# A nanobody against a Saprospiraceae fibronectin type III domain protein

The surface this nanobody covered was made mostly of loops and adjoining strand residues, with hydrophobic side chains lying beside acidic ones. It belonged to a fibronectin type III domain-containing protein from a Saprospiraceae bacterium. All structures and binding outcomes here were computed, not measured.

Target: MKQFIIILLCSMHLNAWSIDPPKNVTAVEVTTTTALIIWDEVDQYCNYLLRYRIRISPGVYAEWEPWQNYNGGQFNSHLFENLEPATFYQYEIFTSIRKENSQIVTNWFETK

Starting nanobody: EVQLVESGGGLVQAGGSLRLSCVASGITLGGGPNAWYRQPPGNERDWVATITSTRTYYADSVKGRFTVSRDNAKNTLYLQMNSLEPEDTATYYCWDGKRDIWGQGTLVTVSS

The predicted pose of the binder on its target:
């Protein structure tokens, strides 16, 4: 526990004030009810926050689902589950370290 | 032949109730989102309600008065409309999200 706090403090020396957004964000392995989102690994400890919303009809989106916080470190993927089939989704992701957030990356996918 | 056929429209007094049906043929409802739209005379088509496998969604103007449901065994989408107001006067259209197809519409007229 306490050693992980020291590791988190070391990551602040990596320009935590100006954080790059996740790069090459895309949906892969899209099924009828799941979608795996991947992006480029980063070599620092950070959080990734992701959320999605369903397109419930042409031109109409539901409210955003709550942000899902993921302590990424060197992890670079997130699985959206319990999705509707044959449905267009929009999603957002950003990188966060302490109180500093990257710009939001927005993308989309359509379930099978 | 793939089609959606709406029925149940007609003339009703304000405060009354009406149930619309949309029968699908050539496709199976429930493999994606299904929705009702309405087009008031001389106006654009407005979203009314959507049903997915897990949730229902409503436009603010109809919340608490309208209920969308579907019976997958009968391959039919329903719209129960209660406490009808003159502003609900429109042609109502059924939509299937999986195939992105529309029905021909059924006219609802609410008199004061």
């Amino acid at each position: 526990m306490k050693q992980f706090i020291i590791i988190l403090l070391c990551s602040m020396h990596l320009n935590a004030w100006s954080i790059d957004p996740p790069k090459n964000v895309t949906a892969v392995e899209v099924t009828t009810t799941t979608a795996l989102i991947i992006w480029d690994e980063v070599d620092q400890y950070c959080n990734y926050l992701l959320r999605y919303r369903i397109r419930i009809s042409p031109g109409v989106y539901a409210e955003w689902e709550p942000w899902q916080n993921y302590n990424g470190g060197q992890f670079n993927s997130h699985l959206f589950e319990n999705l509707e089939p044959a449905t267009f989704y929009q999603y957002e992701i950003f990188t966060s370290i302490r109180k500093e957030n990257s710009q939001i990356v927005t993308n989309w996918f359509e379930t099978k | 032949e793939v089609q959606l056929v709406e029925s149940g429209g007609g003339l009703v007094q304000a405060g009354g109730s009406l149930r619309l049906s949309c029968v699908a043929s050539g496709i199976t409802l429930g493999g994606g989102p299904n929705a009702w739209y309405r087009q008031p005379p001389g106006n654009e088509r407005d979203w009314v309600a959507t049903i997915t496998s897990t949730r229902t969604y409503y436009a603010d103007s109809v919340k608490g008065r309208f209920t969308v449901s579907r019976d997958n065994a009968k391959n039919t989408l329903y719209l129960q409309m209660n406490s009808l107001e003159p502003e609900d006067t429109a042609t109502y259209y059924c939509w299937d999200g999986k195939r992105d197809i529309w029905g021909q519409g059924t006219l609802v007229t609410v008199s004061s």

Numbering is sequential along each chain, and residues are the binder's unless marked as the target's.

The site spanned target residues Ile54 to Glu65 and Glu84 to Thr87. CDR2 faced target Ile56, Glu65 and Glu84, while framework Tyr37 and Trp47 and CDR3 Trp95 lay along target Ile56 to Val60. The starting design served as the first lead.

## CDR2 and its flanking loops

In simulations, the mutant carrying p.Asn34Ser in CDR1 and p.Arg99Tyr in CDR3 was predicted to bind about as favorably as the current lead. Neither position touched the target steadily before or after, which probably explained the indifference. The lead stayed.

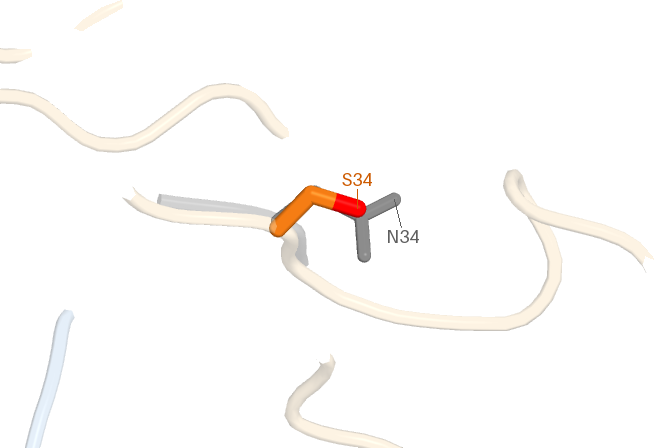
The p.Asn34Ser swap, with the old side chain gray and the new one orange; target residues, blue in these close-ups, are too distant to appear. Throughout, dashed lines are the polar contacts of just the one model drawn; the text follows the consensus of the predictions, so the two can differ.

The CDR2 pair p.Thr52Pro and p.Ser53Asp was predicted to leave the binder far less able to bind. Both original residues had hydrogen-bonded to target Glu84, and the mutant had no reliable placement. Proline lacks a backbone NH and aspartate brings a like charge, so either could have spoiled that grip.

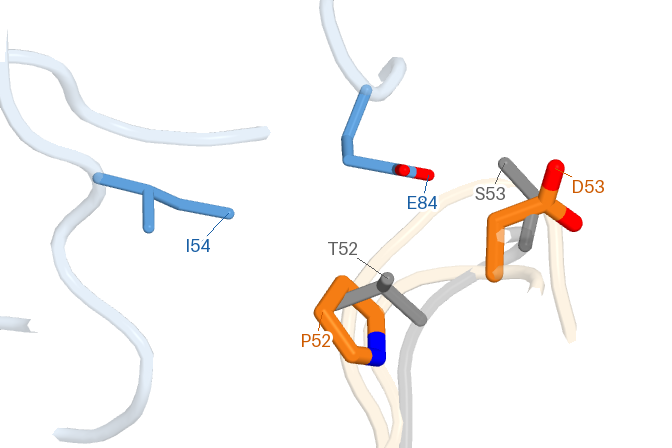
The p.Thr52Pro and p.Ser53Asp swaps, overlaid on the earlier pose, beside target Ile54 and Glu84.

When p.Thr50Gln and p.Lys98Phe were modeled, they appeared to impair binding severely. Thr50 in CDR2 had rested on target Ile56 and hydrogen-bonded to its backbone and to target Ser57; Lys98 in CDR3 had leaned on target Ala86. No dependable complex emerged. Glutamine may have been too long for threonine's niche, though the swaps were not separated.

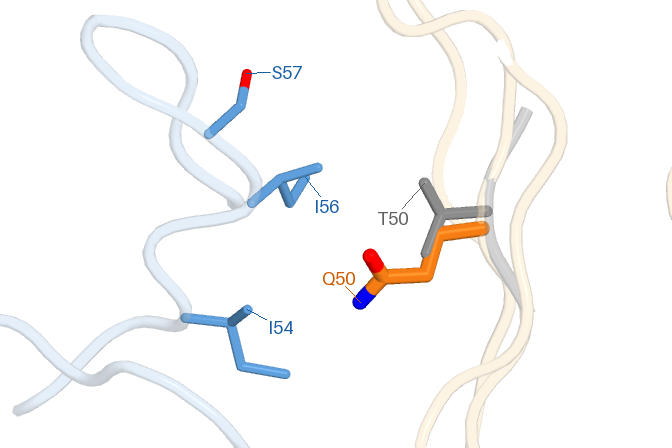
The p.Thr50Gln swap beside target Ile54, Ile56 and Ser57.

## Around target Ile56 and Glu84

With p.Tyr57Trp in CDR2 and p.Gly97Phe in CDR3, predicted binding rose. Trp57 kept tyrosine's contacts with target Ile56 and Ala62 and also reached target Ile54. Phe97 lay against target Ile56, where glycine had only grazed target Ala86. Elsewhere, Pro33 met target Thr87, and Trp47 replaced Tyr37 against target Ser57. Fuller burial of the isoleucines plausibly helped, through either ring or both. This mutant became the current lead.

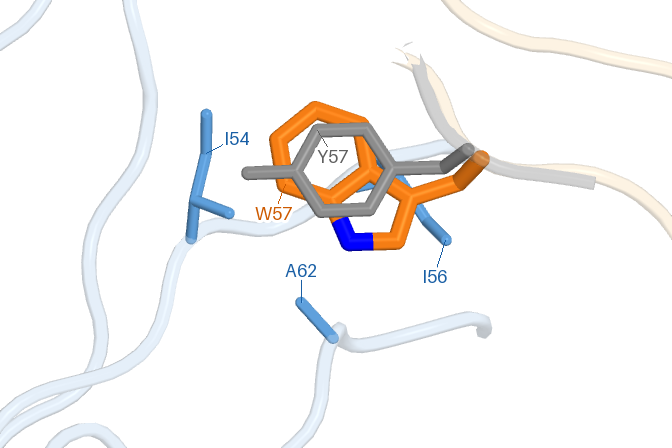
The p.Tyr57Trp swap beside target Ile54, Ile56 and Ala62.

The mutant with p.Thr50Gly and p.Ser53Thr was computed to bind far less favorably than the current lead, and its placement was uncertain. Glycine removed the side chain that had fitted against target Ile56. Threonine kept a hydroxyl at position 53, but its extra methyl may have disturbed the hydrogen bonds to target Glu84.

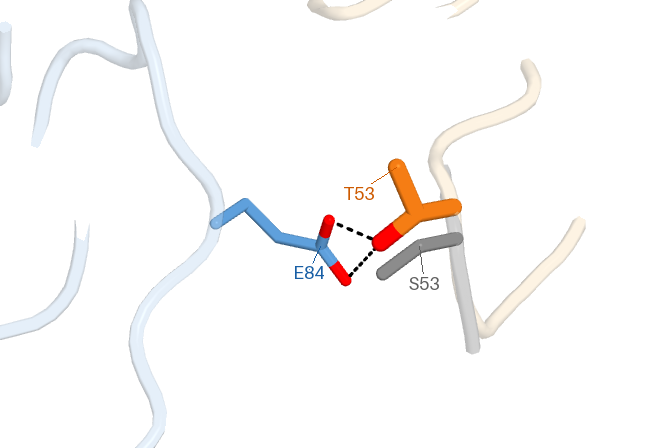
The p.Ser53Thr swap beside target Glu84.

Together, p.Pro33Leu and p.Thr52Asp were expected to leave the binder better able to bind. In CDR1, proline had touched only target Thr87, whereas leucine also reached target Ile54 and Glu84. Asp52 stayed against target Glu84, now placing two negative charges close together. Leucine's wider packing may have outweighed that repulsion, but neither swap was tested alone. Both entered the current lead.

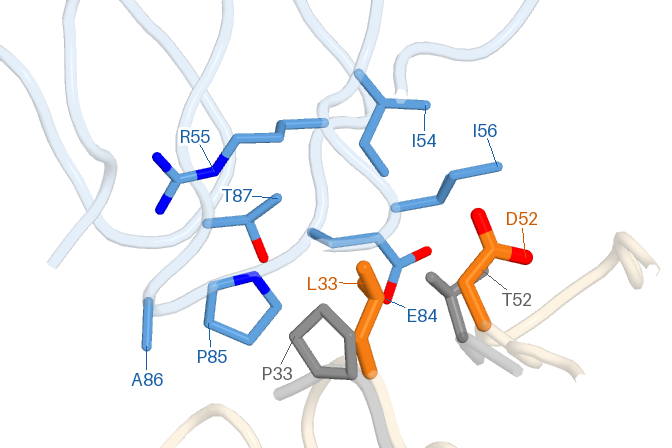
The p.Pro33Leu and p.Thr52Asp swaps near target Ile54, Glu84 and Thr87.

Modeling p.Gly31Phe with p.Arg55Leu suggested badly impaired binding. Gly31 in CDR1 had only brushed target Pro85, but Arg55 in CDR2 had formed a salt bridge with target Glu65. Leucine could not supply that charge, a possible reason why no convincing pose was found.

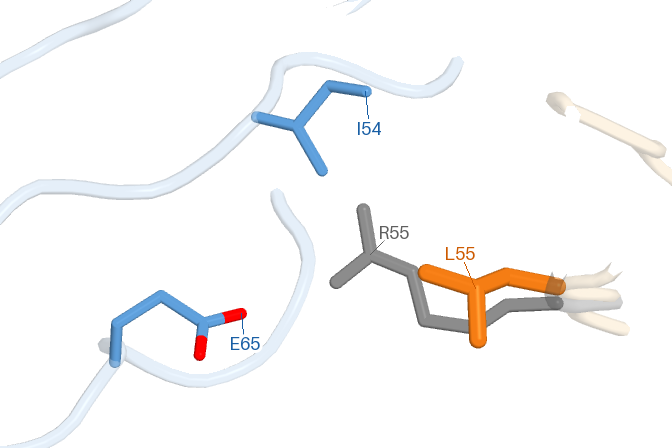
The p.Arg55Leu swap, overlaid on the earlier pose, beside target Ile54 and Glu65.

For p.Gly32Leu, p.Leu33Ala and p.Phe97Tyr, predicted binding fell steeply. The binder shifted, and Leu32 made only a glancing contact, as glycine had. Ala33 gave up leucine's packing and merely grazed target Ile56, while Tyr97 left target Ile56 and Ser57 to hydrogen-bond with target Glu110. Thr50 lost its backbone partner at target Ile56. New hydrogen bonds to target Ser57 and Pro58 apparently did not compensate, and the lead stayed.

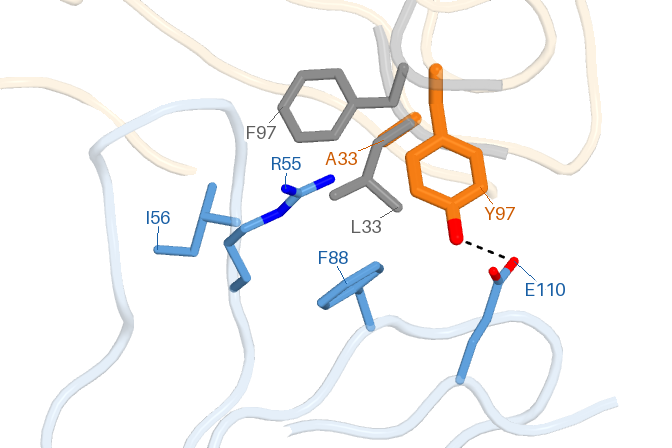
The p.Phe97Tyr and p.Leu33Ala swaps near target Ile56, Phe88 and Glu110, with the old binder overlaid on the new pose.

## The CDR1 and CDR3 rim and the CDR2 face

In simulations, the mutant with p.Gly31Val, p.Lys98Arg and p.Arg99Asn was predicted to bind more favorably than the current lead. Val31 still only brushed target Pro85, Arg98 rested on target Ala86 as lysine had, and Asn99 found no steady partner. The contacts did not explain the gain. All three swaps were carried forward.

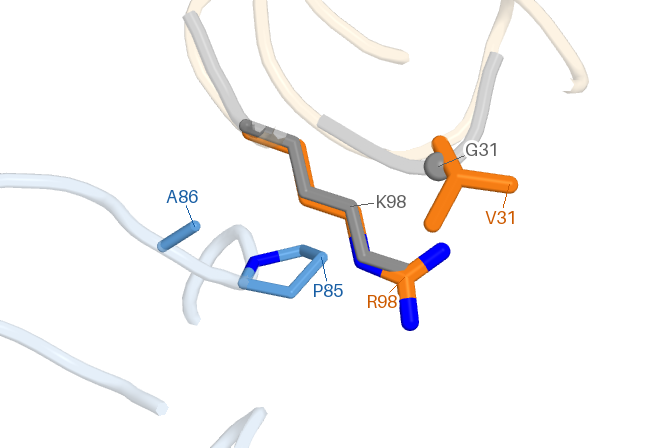
The p.Lys98Arg and p.Gly31Val swaps beside target Pro85 and Ala86.

The combination p.Leu33Pro, p.Ser53Arg and p.Arg55Asn was predicted to leave the binder much less able to bind, with no trustworthy pose. It replaced leucine's packing side chain, serine's hydroxyl and the partner of target Glu65 at once. Arginine at position 53 complemented target Glu84 in charge but may have been too bulky. Proline had been tolerated at position 33 earlier, so it was an unlikely sole cause.

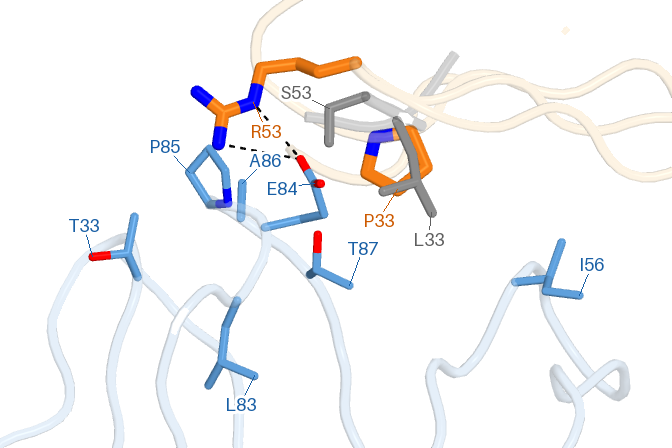
The p.Leu33Pro and p.Ser53Arg swaps near target Ile56, Glu84 and Thr87.

Modeled together, p.Arg55Tyr and p.Phe97Val appeared to weaken binding greatly, and the binder could not be placed reliably. Tyrosine offered no positive charge to target Glu65, and valine had less reach than the ring that had covered target Ile56 and Ser57. The lost salt bridge was the likelier culprit, since the still smaller glycine had been workable at position 97 before.

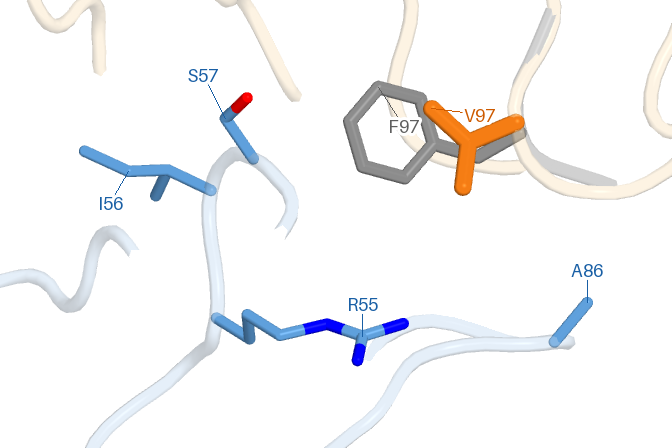
The p.Phe97Val swap, overlaid on the earlier pose, near target Ile56, Ser57 and Ala86.

With p.Leu33Met and p.Trp57Met, predicted binding dropped sharply and the pose became uncertain. Both original residues had pressed on target Ile54, with Trp57 also covering target Ile56 and Ala62. Methionine is hydrophobic but flexible and unbranched, suggesting that shape mattered at one or both positions.

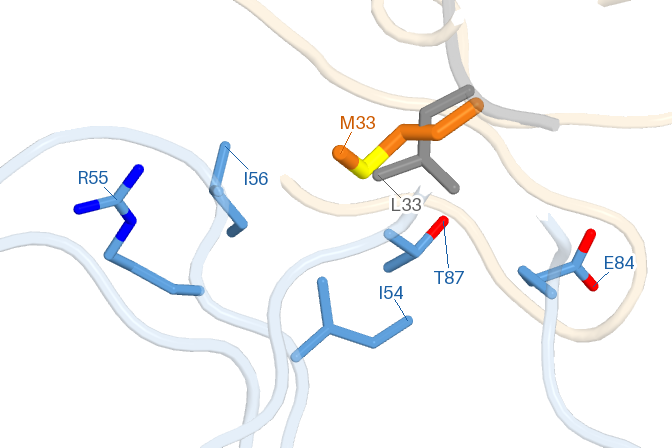
The p.Leu33Met swap near target Ile54, Glu84 and Thr87.

The mutant with p.Val31Phe, p.Arg55Pro and p.Arg98Met was computed to bind far less favorably than the current lead, without a credible pose. Positions 31 and 98 had sat by target Pro85 and Ala86. Proline removed the charge facing target Glu65 and may also have strained CDR2, although the other swaps could have contributed.

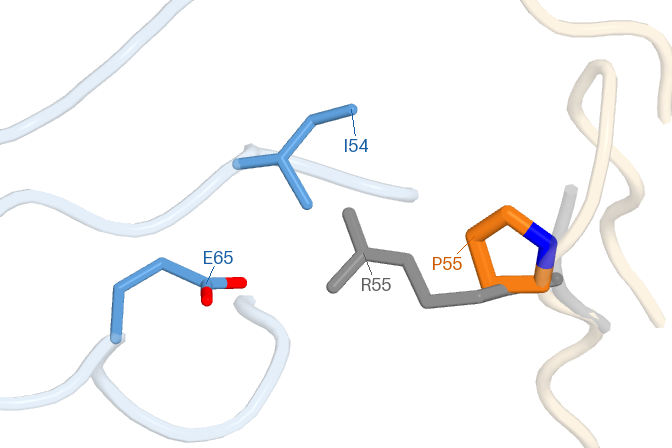
The p.Arg55Pro swap, overlaid on the earlier pose, beside target Ile54 and Glu65.

## Between the two target segments

The swaps p.Gly32Leu, p.Thr50Ser and p.Phe97Asn were expected to leave the binder far less able to bind. Ser50 preserved threonine's contacts, and Asn97 traded packing on target Ile56 and Ser57 for hydrogen bonds to target Ala86 and Thr87. Leu32 settled on target Pro85, while Leu33 slid from target Ile54, Glu84 and Thr87 onto target Ile56. A side chain at position 32 may have displaced its neighbor.

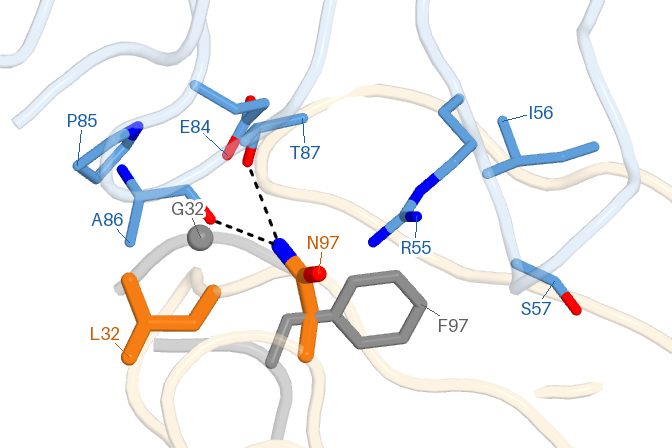
The p.Phe97Asn and p.Gly32Leu swaps near target Ile56, Pro85, Ala86 and Thr87.

When p.Trp95Tyr and p.Phe97Asn were modeled, binding appeared essentially unaffected. Tyr95 lost tryptophan's contact with target Pro58, and Asn97 exchanged phenylalanine's packing for a hydrogen bond to the backbone of target Ala86. Neither original ring seemed indispensable, and Asn97 alone probably did not explain the previous loss. The current lead was retained.

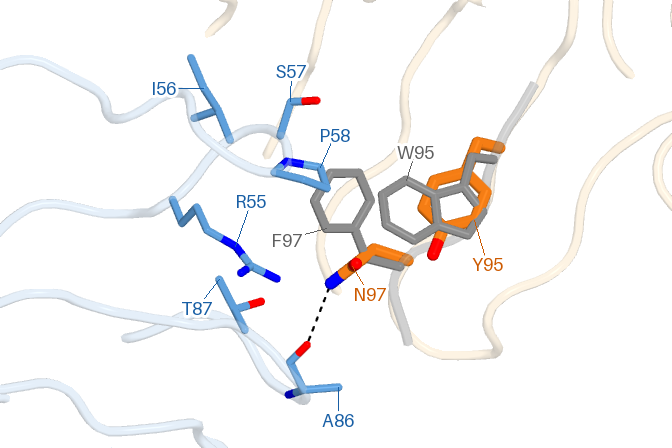
The p.Phe97Asn and p.Trp95Tyr swaps near target Ile56, Pro58 and Ala86.

For p.Gly32Asp and p.Ser53Gly, predicted binding went far down, and no reliable complex formed. Gly32 had lightly touched target Glu84 and Pro85, so aspartate added bulk and like charge there. Glycine at position 53 removed a hydroxyl bonded to that same glutamate. Either could have been responsible.

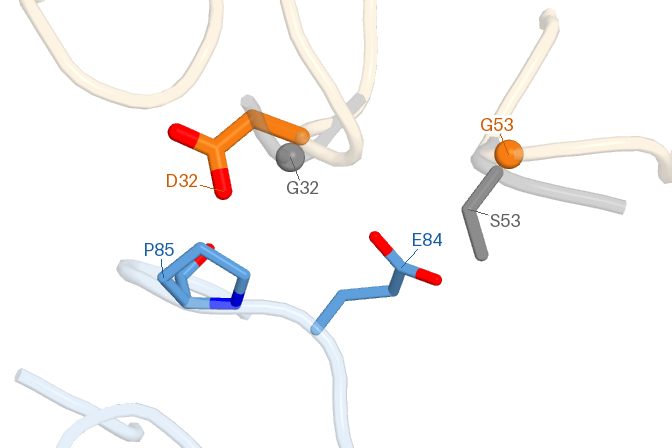
The p.Gly32Asp and p.Ser53Gly swaps, overlaid on the earlier pose, beside target Glu84 and Pro85.

In simulations, the mutant with p.Thr50Leu, p.Ser53Asp and p.Arg55Gly was predicted to bind much less favorably than the current lead. The original side chains had made polar links to the target's Ile56 backbone, Glu84 and Glu65, respectively. None of the replacements could make the same link, which probably left the binder without a settled pose.

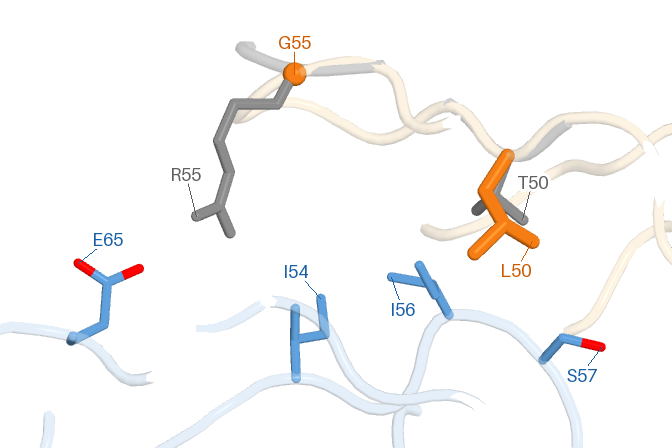
The p.Thr50Leu and p.Arg55Gly swaps, overlaid on the earlier pose, near target Ile56, Ser57 and Glu65.

The set p.Thr50Leu, p.Asp52Arg and p.Arg98Tyr was predicted to leave the binder far less able to bind, with its placement in doubt. Arginine would have removed the like charge beside target Glu84, but it was much larger than aspartate. Leucine lacked the hydroxyl for target Ile56's backbone, and tyrosine changed the residue resting on target Ala86. Any benefit of charge reversal could have been masked.

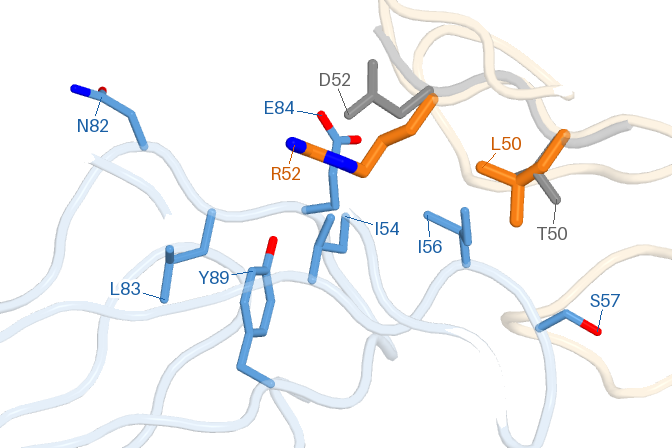
The p.Asp52Arg and p.Thr50Leu swaps, overlaid on the earlier pose, near target Ile56, Ser57 and Glu84.

## What the target favored

The best design carried p.Gly31Val, p.Pro33Leu, p.Thr52Asp, p.Tyr57Trp, p.Gly97Phe, p.Lys98Arg and p.Arg99Asn. It was predicted to bind far better than the start, with a confidently modeled interface.

Final nanobody: EVQLVESGGGLVQAGGSLRLSCVASGITLGVGLNAWYRQPPGNERDWVATIDSTRTWYADSVKGRFTVSRDNAKNTLYLQMNSLEPEDTATYYCWDFRNDIWGQGTLVTVSS

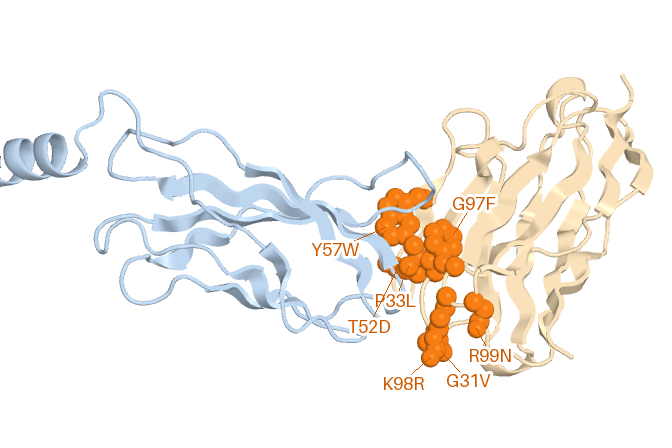
The final complex, with the target pale blue, the binder pale orange and side chains differing from the start as orange spheres.

The predictions favored well-fitted hydrophobic cover over target Ile54 and Ile56: branched Leu33, broad Trp57 and framework Trp47, joined by Phe97. Around it they favored three polar anchors: Thr50 bonding to target Ile56's backbone, Ser53's small hydroxyl at target Glu84, and Arg55's positive charge at target Glu65. Every mutant that altered one of these anchors fared far worse, although always alongside other swaps.

Position 52 accepted short threonine or aspartate, and position 98 lysine or arginine. Positions 34 and 99 looked permissive, and Tyr95 with Asn97 was tolerated. With the same caution about grouped swaps, the predictions argued against replacing Gly32, putting phenylalanine at 31, shrinking Leu33, using methionine at both 33 and 57, or disturbing the three anchors.